The target is a winged helix-turn-helix transcriptional regulator from the Terrabacteria group, possibly a single domain of it.

Target sequence: MSCSLTERQKEILNFIQKEINTKGYPPTVREICRAVGLKSPSTVHGHLAKLEKKGYIKRDPTKPRAISVIYT

Starting minibinder: PSEFEQFKRIVRRYHDRLDRDPAATGRDHKRAIRRILEQGARALGISPEDADELYDVYIDNPDDDDRLRREFERTLREIRRRQAAQ

Computed backbone of the complex, before any changes:
């Protein structure tokens, strides 16, 4: 059993995957805030940094919708 | 002030500043996290890696103060126990 992701990190990753699958592009940080019930964009950025460090996502800092999910 | 309140104050100093800044980038947030971990580790007398565990606890439920305090205190006790066992 993997314990590498927190409850919130799983929620965020699942939301990102769902949005890419349904809309064809990733959500913004503010859209993530609303979807998972977090008030602070910095909190979401914290989770995104963890997901990136753990290898679940990749971010392009030059684009506003720059999150991609890494397949395993 | 309690260890929980000290750590929460450190995190909020950086998060509130960046949340007010519409030009803040992902790089700015990564830098702030590094600062949070360094300052939290120093304030609590723990490693930056252990402070990272507490940061995870904080960002998981930042708006539910009772749950956050309970999970923070439990995690810090575990960290202290690990230190004592070495």
């Amino acid at each position: 059993m993997s314990c590498s992701l927190t409850e919130r990190q799983k929620e965020i990753l699942n939301f990102i995957q769902k949005e890419i699958n349904t809309k064809g592009y990733p959500p913004t940080v503010r859209e993530i805030c609303r979807a998972v019930g977090l008030k602070s964009p910095s909190t979401v950025h914290g989770h995104l940094a963890k997901l990136e460090k753990k290898g679940y996502i990749k971010r392009d800092p030059t684009k506003p919708r720059a999150i991609s999910v890494i397949y395993t | 002030p309690s260890e929980f309140e000290q750590f929460k104050r450190i995190v909020r100093r950086y998060h509130d500043r960046l949340d007010r800044d519409p030009a803040a980038t992902g790089r700015d947030h990564k830098r702030a996290i590094r600062r949070i971990l360094e300052q939290g580790a120093r304030a609590l007398g723990i490693s930056p890696e252990d402070a990272d565990e507490l940061y995870d606890v904080y960002i998981d439920n930042p708006d539910d103060d009772d749950r956050l305090r309970r999970e923070f205190e439990r995690t810090l006790r575990e960290i202290r126990r690990r230190q004592a066992a070495q």

All structures and outcomes here come from computational prediction, and none was measured in an assay.

## Trial 1: H29L, D56N, D63W

With H29L, D56N and D63W, the binder was predicted to bind much more loosely than the incumbent, at this point the starting design. His29, on the binder's second helix, had hydrogen-bonded to target Ser42 and rested against His45. Asp56, on its third helix, had hydrogen-bonded to target Gln9, while loop residue Asp63 only grazed target Lys39. Leucine cannot make the histidine's side-chain bond, and asparagine removes a charge near target Lys50. Either could have mattered, but the variant had no reliable pose to inspect.

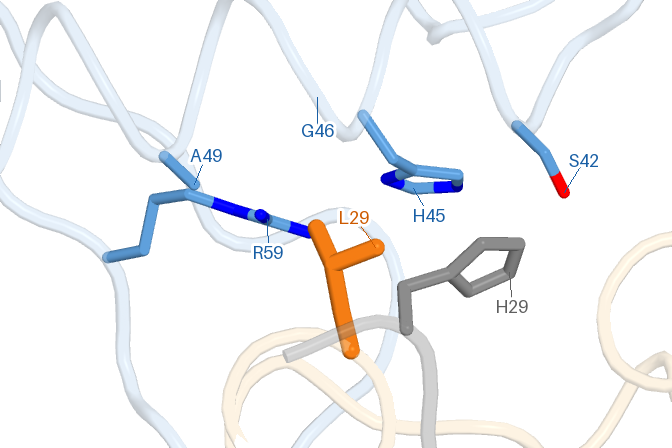
H29L beside target Ser42, His45 and Gly46, with the old side chain in gray, the new one in orange and target residues in blue. Each close-up shows one of several predicted models, with close polar atoms joined by dashes; some don't hold up in repeat predictions, and the text doesn't count them.

## Trial 2: K30R

For the K30R variant, predicted binding was on par with the incumbent's. Lys30, on the binder's second helix, had formed a salt bridge with target Glu52 while sitting near the like charge of target Arg59. Arginine lost the bridge and kept the awkward neighbour, which suggests that the bridge was worth little. Lysine stayed.

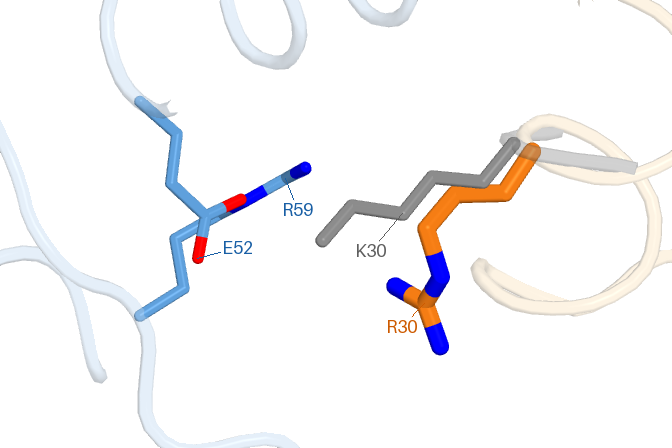
K30R with target Glu52 and Arg59.

## Trial 3: D56E, I59V, D60M

Introducing D56E, I59V and D60M gave looser predicted binding. All three lie on the binder's third helix. Glu56 kept the contacts with target Gln9 and Lys50, and added packing on Thr6 and a salt bridge to Lys54. The smaller Val59 still touched target Thr43 and His47 but no longer Gly46. Met60 merely leaned on target Thr6, giving up the aspartate's hydrogen bonds with Arg8. The losses at 59 and 60 plausibly outweighed any gain at 56, and the set was dropped.

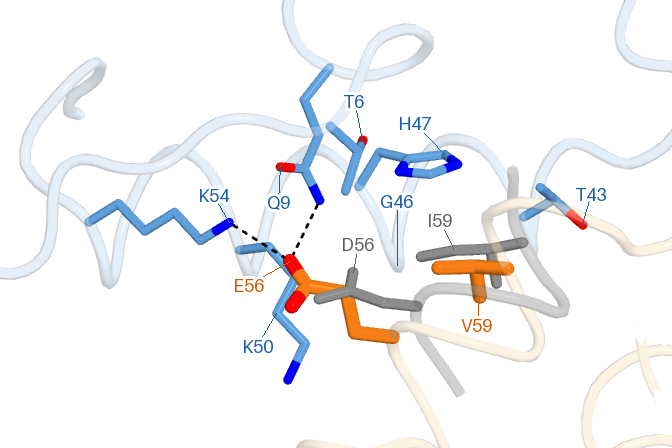
D56E and I59V among target Gln9, Thr43, Gly46, His47, Lys50 and Lys54.

## Trial 4: H15T, I59Y, D60A

The binder carrying H15T, I59Y and D60A was predicted to hold the target far more loosely, and no trustworthy complex emerged. His15, on the binder's first helix, had packed on target Ser42 and made a backbone hydrogen bond to it. Binder Ile59 had lain against target Thr43, Gly46 and His47, where a tyrosine ring might be too bulky. Alanine at 60 also removed the carboxylate beside target Arg8. These possible costs could not be separated.

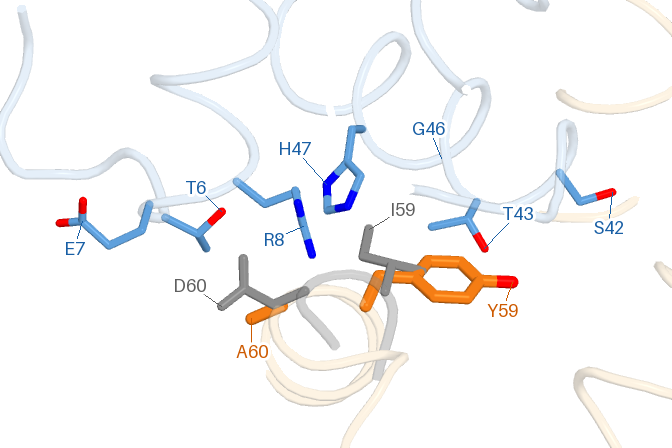
I59Y and D60A with target Thr6, Arg8, Thr43, Gly46 and His47.

## Trial 5: D56P, D60E, N61H

Modelled binding of the D56P, D60E, N61H variant was weaker than the incumbent's. Pro56 still touched target Lys50 but lost the hydrogen bond to Gln9, and proline tends to strain a helix. Glu60 remained well engaged, bonding to target Thr6 and the backbone of Glu7 and Arg8. Binder loop position 61 made no lasting contact either way. Farther off, binder His15 lost its bond to target Ser42. Proline was the likeliest cause, though it was not tested alone.

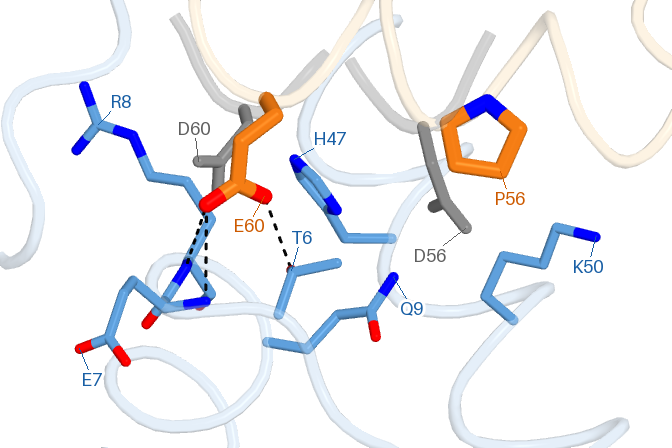
D60E and D56P with target Thr6, Glu7, Arg8, Gln9 and Lys50.

## Trial 6: D19N, Y55V, D63Q

With D19N, Y55V and D63Q in place, predicted binding fell sharply and the binder could not be placed with confidence. Binder Tyr55 and Asp63 had only brushed the target. Asp19, on the binder's first helix, had packed on target Pro41 and hydrogen-bonded to Ser40 and Ser42, including the latter's backbone. A carboxylate suits such a spot, where a helix begins and exposes its backbone amides. Asparagine may have served less well, although the large loss of bulk at 55 could also have contributed.

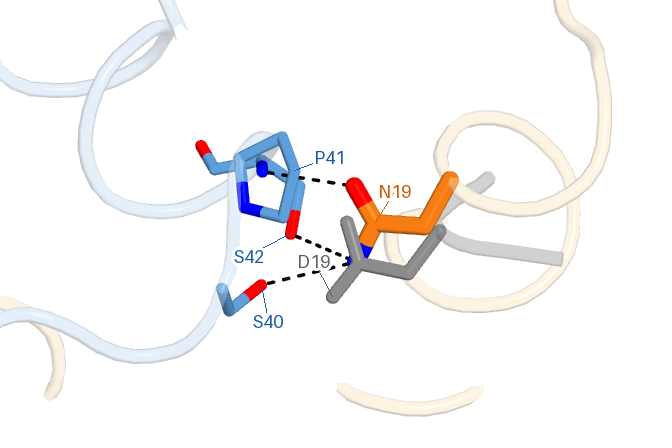
D19N with target Ser40, Pro41 and Ser42.

## Trial 7: H29S, D52Y, I59T

H29S, D52Y and I59T together made the binder's predicted grip much looser, leaving no dependable pose. Serine at 29 was probably too short to reproduce the histidine's contacts with target Ser42 and His45. Tyrosine at 52, on the binder's third helix, removed the charge that had paired with target Lys50. Threonine at 59 put a smaller, polar side chain where isoleucine had covered target Gly46. Any of these could account for the result.

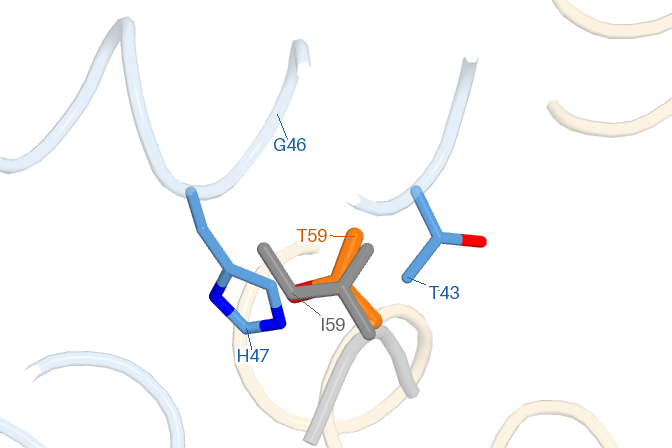
I59T with target Thr43, Gly46 and His47.

## Trial 8: D56E

For D56E alone, predicted binding was stronger than the incumbent's. Like the aspartate, binder Glu56 hydrogen-bonded to target Gln9 and packed on Lys50, but it also touched Thr6 and formed a salt bridge with Lys54. Binder Asp60 now packed on target Thr6 too. The extra methylene apparently carried the same charge far enough to reach another lysine. This also suggested that the cost in trial 3 had come from I59V, D60M or both. The D56E design became the incumbent.

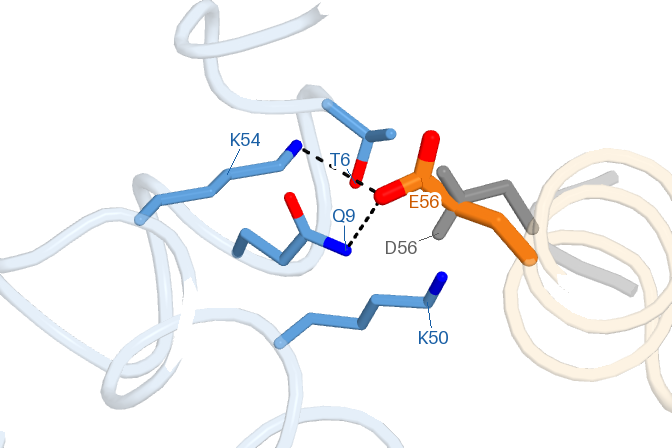
D56E with target Thr6, Gln9, Lys50 and Lys54.

## Trial 9: E56N, I59N, D60E

Introducing E56N, I59N and D60E loosened predicted binding. Short and neutral, binder Asn56 kept only the hydrogen bond to target Gln9, losing the Lys54 salt bridge and the packing on Thr6 and Lys50. Asn59 touched target Thr43 and His47 but left Gly46, and binder Asp52 lost its backbone bond to target Lys50. Glu60 again bonded well around target Thr6 to Arg8, so positions 56 and 59 seemed the likelier sources of the loss.

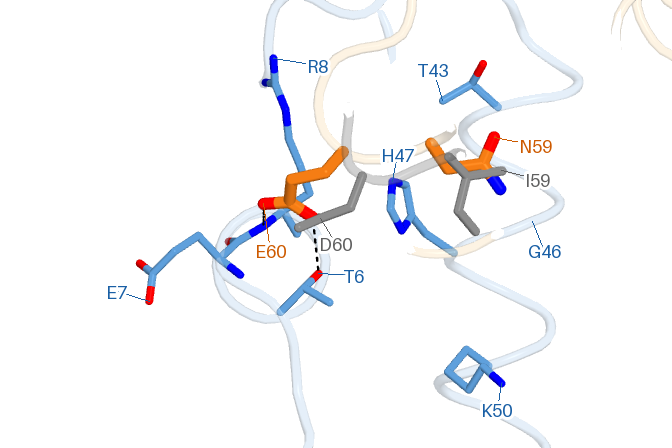
D60E and I59N with target Thr6, Glu7, Arg8, Thr43, Gly46 and His47.

## Trial 10: R27L, I59L, P62V

With R27L, I59L and P62V, the binder was predicted to bind more tightly. Arg27, on its second helix, had scarcely reached target Pro61, whereas Leu27 made a main-chain hydrogen bond with it. Leu59 kept the contacts with target Gly46 and His47 and extended to Thr43 and Lys50. In the binder's loop, Pro62 had been only grazing target Leu38, and Val62 packed on Thr43 instead. Broader nonpolar coverage of this target helix may explain the gain, but no replacement could be credited separately. All three were carried forward.

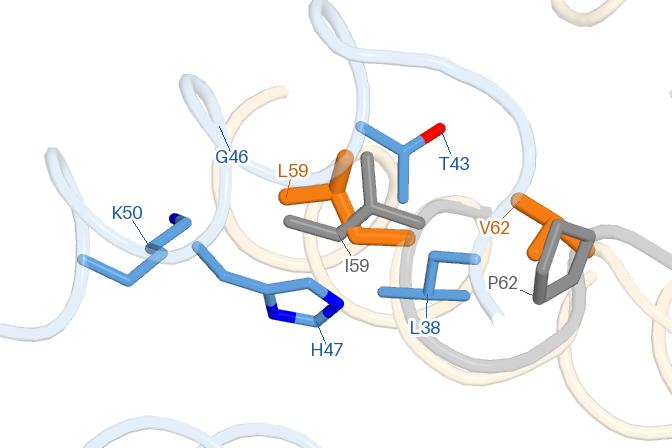
I59L and P62V with target Leu38, Thr43, Gly46, His47 and Lys50.

## Trial 11: L18F, D52E, E56P

The L18F, D52E, E56P variant's predicted binding was far weaker than the new incumbent's, with no credible docked arrangement. Binder Leu18 had only skimmed target Ser42, while Asp52 had formed salt bridges with target Lys50 and Lys53. Glutamate at 52 preserved the charge, though perhaps not the geometry. Proline at 56 removed the carboxylate that had engaged target Gln9 and Lys54 and may have distorted the helix, making it the leading suspect, as in trial 5.

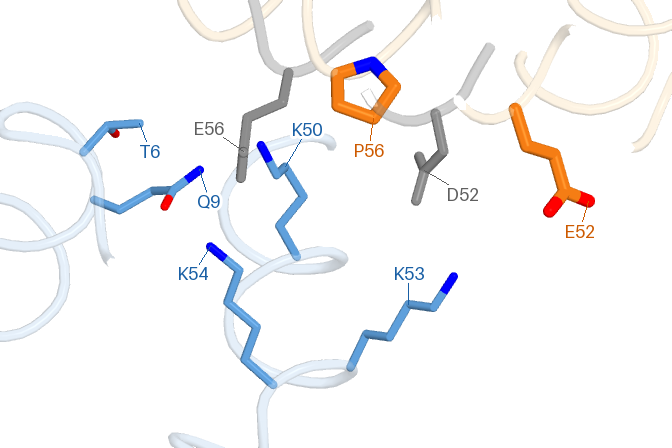
E56P and D52E with target Gln9, Lys50, Lys53 and Lys54.

## Trial 12: H29Y, Y55L, L59F

Bringing in H29Y, Y55L and L59F gave much looser predicted binding. Binder Tyr29 packed on target Pro41, Ser42 and His45 but lacked the histidine's hydrogen bond. Leu55 lost the tyrosine's contact with target Gly46. Phe59 kept its backbone bond to target His47, yet stopped packing on His47 and Lys50. Binder His15 also lost its bond to target Ser42. Glycine leaves a shallow patch on a helix, and the new pair at 55 and 59 may have fitted it poorly.

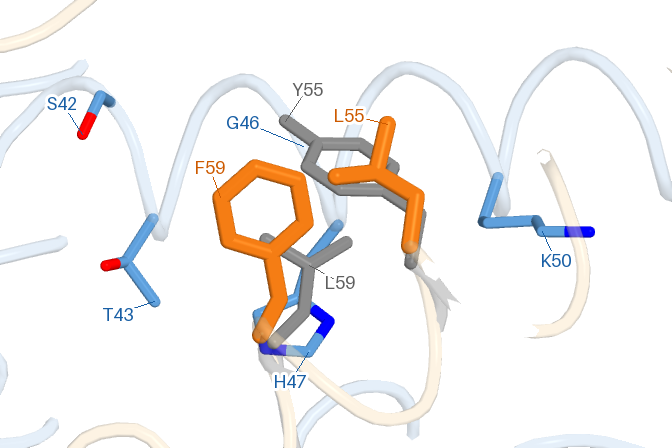
L59F and Y55L with target Ser42, Thr43, Gly46, His47 and Lys50.

## Trial 13: D52Y, D60K, V62L

A binder bearing D52Y, D60K and V62L was expected to bind far more loosely, and its position on the target was uncertain. Tyr52 could not preserve the salt bridges to target Lys50 and Lys53. Lys60 brought a positive charge to the site beside target Arg8, and Leu62 enlarged the side chain that had rested on target Thr43. Losing acidic residues against so basic a surface was the most plausible explanation.

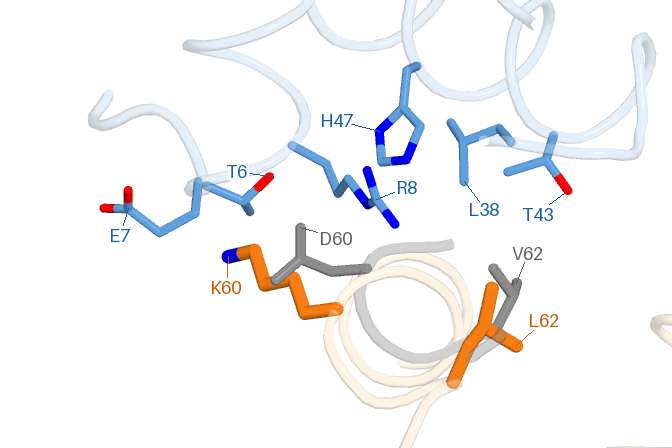
D60K and V62L, laid onto the earlier design's pose, with target Thr6, Arg8, Leu38 and Thr43.

## Trial 14: D60Q

For D60Q alone, predicted binding was much weaker than the incumbent's, and no convincing pose remained. Binder Asp60 had hydrogen-bonded to target Thr6 and the backbone of Arg8, packing on both. This is the start of another target helix, where free amides and the nearby arginine should favor a compact anion. Glutamine is longer and neutral. Glutamate had kept such bonds in earlier variants, which points to charge more than length, although the variant with neutral Met60 had at least stayed docked.

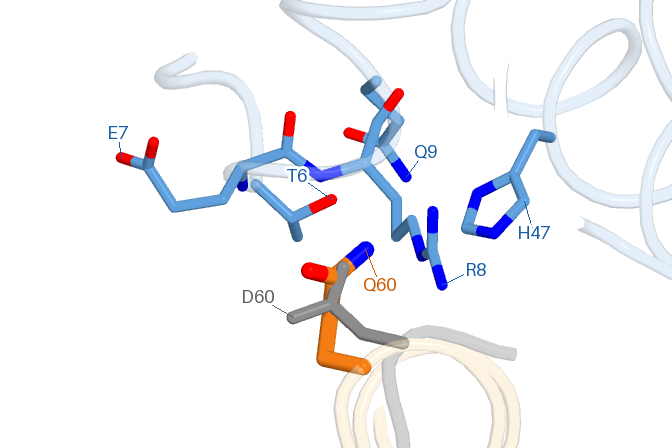
D60Q, laid onto the earlier design's pose, with target Thr6, Glu7, Arg8 and Gln9.

## Trial 15: D19Y, H29L, E56R

Introducing D19Y, H29L and E56R greatly loosened predicted binding, again without a reliable complex. Tyrosine at 19 replaced the small carboxylate that had bonded to target Ser40 and Ser42, and leucine at 29 gave up the histidine's bond to Ser42. Arginine at 56 reversed the charge facing target Lys50 and Lys54. Both ends of the interface were probably disturbed, so the result said little about any one position.

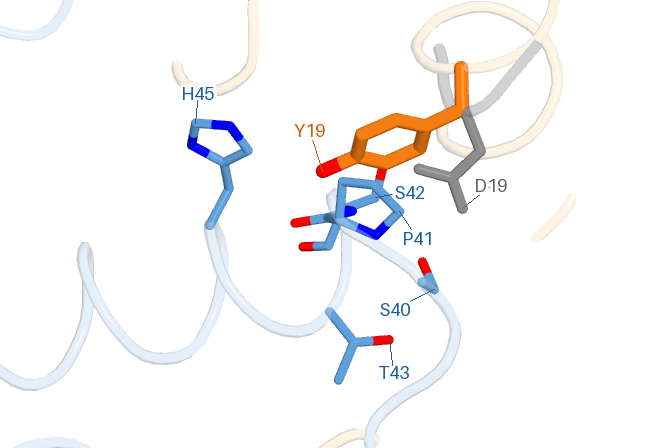
D19Y, laid onto the earlier design's pose, with target Ser40, Pro41 and Ser42.

## Trial 16: E49V, E56F, V62F

With E49V, E56F and V62F, the binder was predicted to bind much more loosely. Val49, on its third helix, lost the glutamate's salt bridge to target Lys53. Phe56 packed on target Thr6, Gln9 and Lys50 but made neither the Gln9 hydrogen bond nor the Lys54 bridge. Phe62 hardly met target Thr43, and binder Tyr55 came away from target Gly46. Added hydrophobic bulk seemed a poor substitute for charge pairing along these lysines.

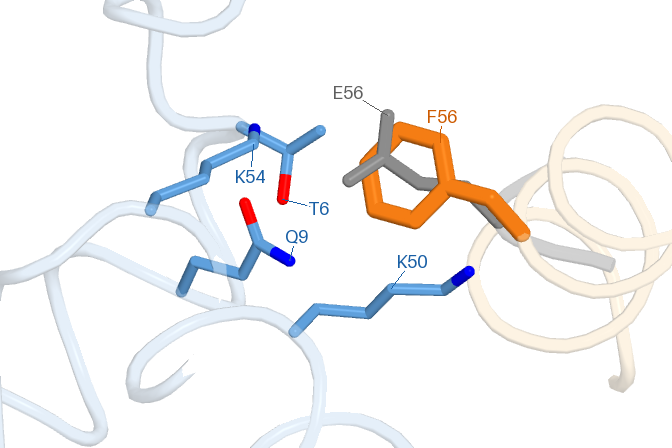
E56F with target Thr6, Gln9, Lys50 and Lys54.

## Trial 17: D52P

The D52P variant's computed binding was weaker than the incumbent's. Binder Pro52 retained the backbone hydrogen bond to target Lys50 but lost the salt bridges to Lys50 and Lys53. One turn away, binder Glu49 also lost its bridge to target Lys53. This single replacement showed that position 52 mattered, probably through its charge, though proline's effect on the helix may have contributed.

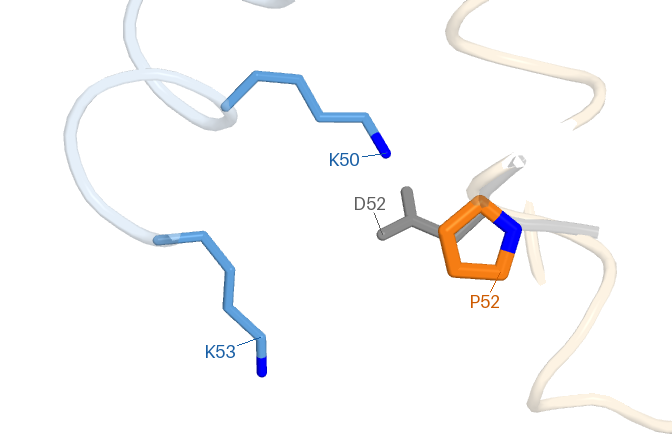
D52P with target Lys50 and Lys53.

## Trial 18: H29Y, K30D, L59I

Introducing H29Y, K30D and L59I left predicted binding about level. Binder Tyr29 again traded the hydrogen bond to target Ser42 for packing on Pro41. Asp30 formed a salt bridge with target Arg59, where the lysine had been resting on Pro61. Ile59 gave up target Thr43 and Lys50, and the contacts from binder Glu49 and Tyr55 lapsed. The new bridge, with extra packing by binder Leu27 on target Pro61 and Thr62, may have offset these losses. Tyr29 could thus be accommodated, which shifts suspicion in trial 12 toward Y55L and L59F. The incumbent stayed.

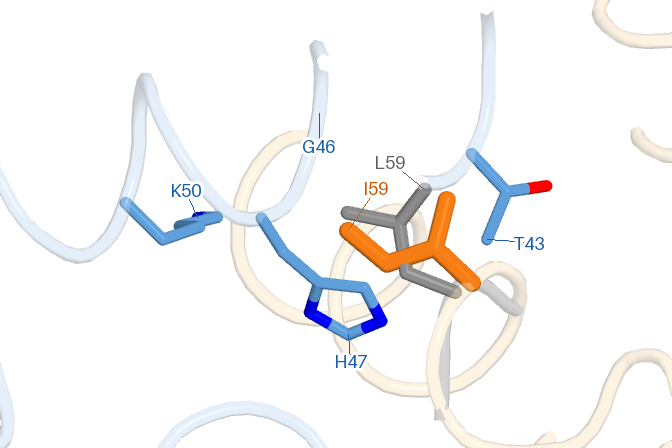
L59I with target Thr43, Gly46, His47 and Lys50.

## What the target wants

The best design overall came from trial 10 and carried R27L, D56E, I59L and P62V. Its modelled interface was confident, and its predicted binding was far stronger than the starting design's.

Final sequence: PSEFEQFKRIVRRYHDRLDRDPAATGLDHKRAIRRILEQGARALGISPEDADELYEVYLDNVDDDDRLRREFERTLREIRRRQAAQ

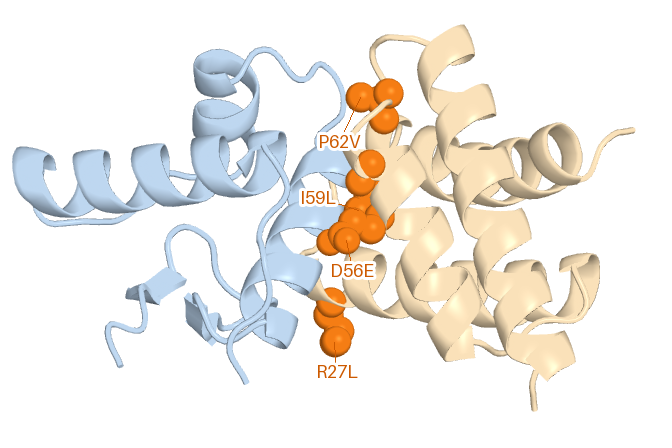
The final complex, with the target in pale blue, the binder in pale orange and the side chains that differ from the start as orange spheres.

The predictions favor an acidic face on the binder's third helix, with Glu49 and Asp52 toward target Lys50 and Lys53, Glu56 reaching Gln9 and Lys54, and Asp60 at the helix start by Thr6 and Arg8. Single replacements support the choices at 52, 56 and 60.

On less direct evidence, they favor a medium aliphatic side chain, leucine or isoleucine, at binder position 59, with Tyr55 and Val62 helping to cover target Thr43, Gly46 and His47. Around target Ser40 to Ser42, they favor keeping binder Asp19, His15 and a ring at 29, either histidine or possibly tyrosine. Binder residues 26 and 27 meet target Pro61 through their backbones, and position 30 appears tolerant.

The changes to avoid, by these predictions, are neutralizing or reversing the interface carboxylates, putting proline in the third helix, and placing aromatic or small polar side chains at 59.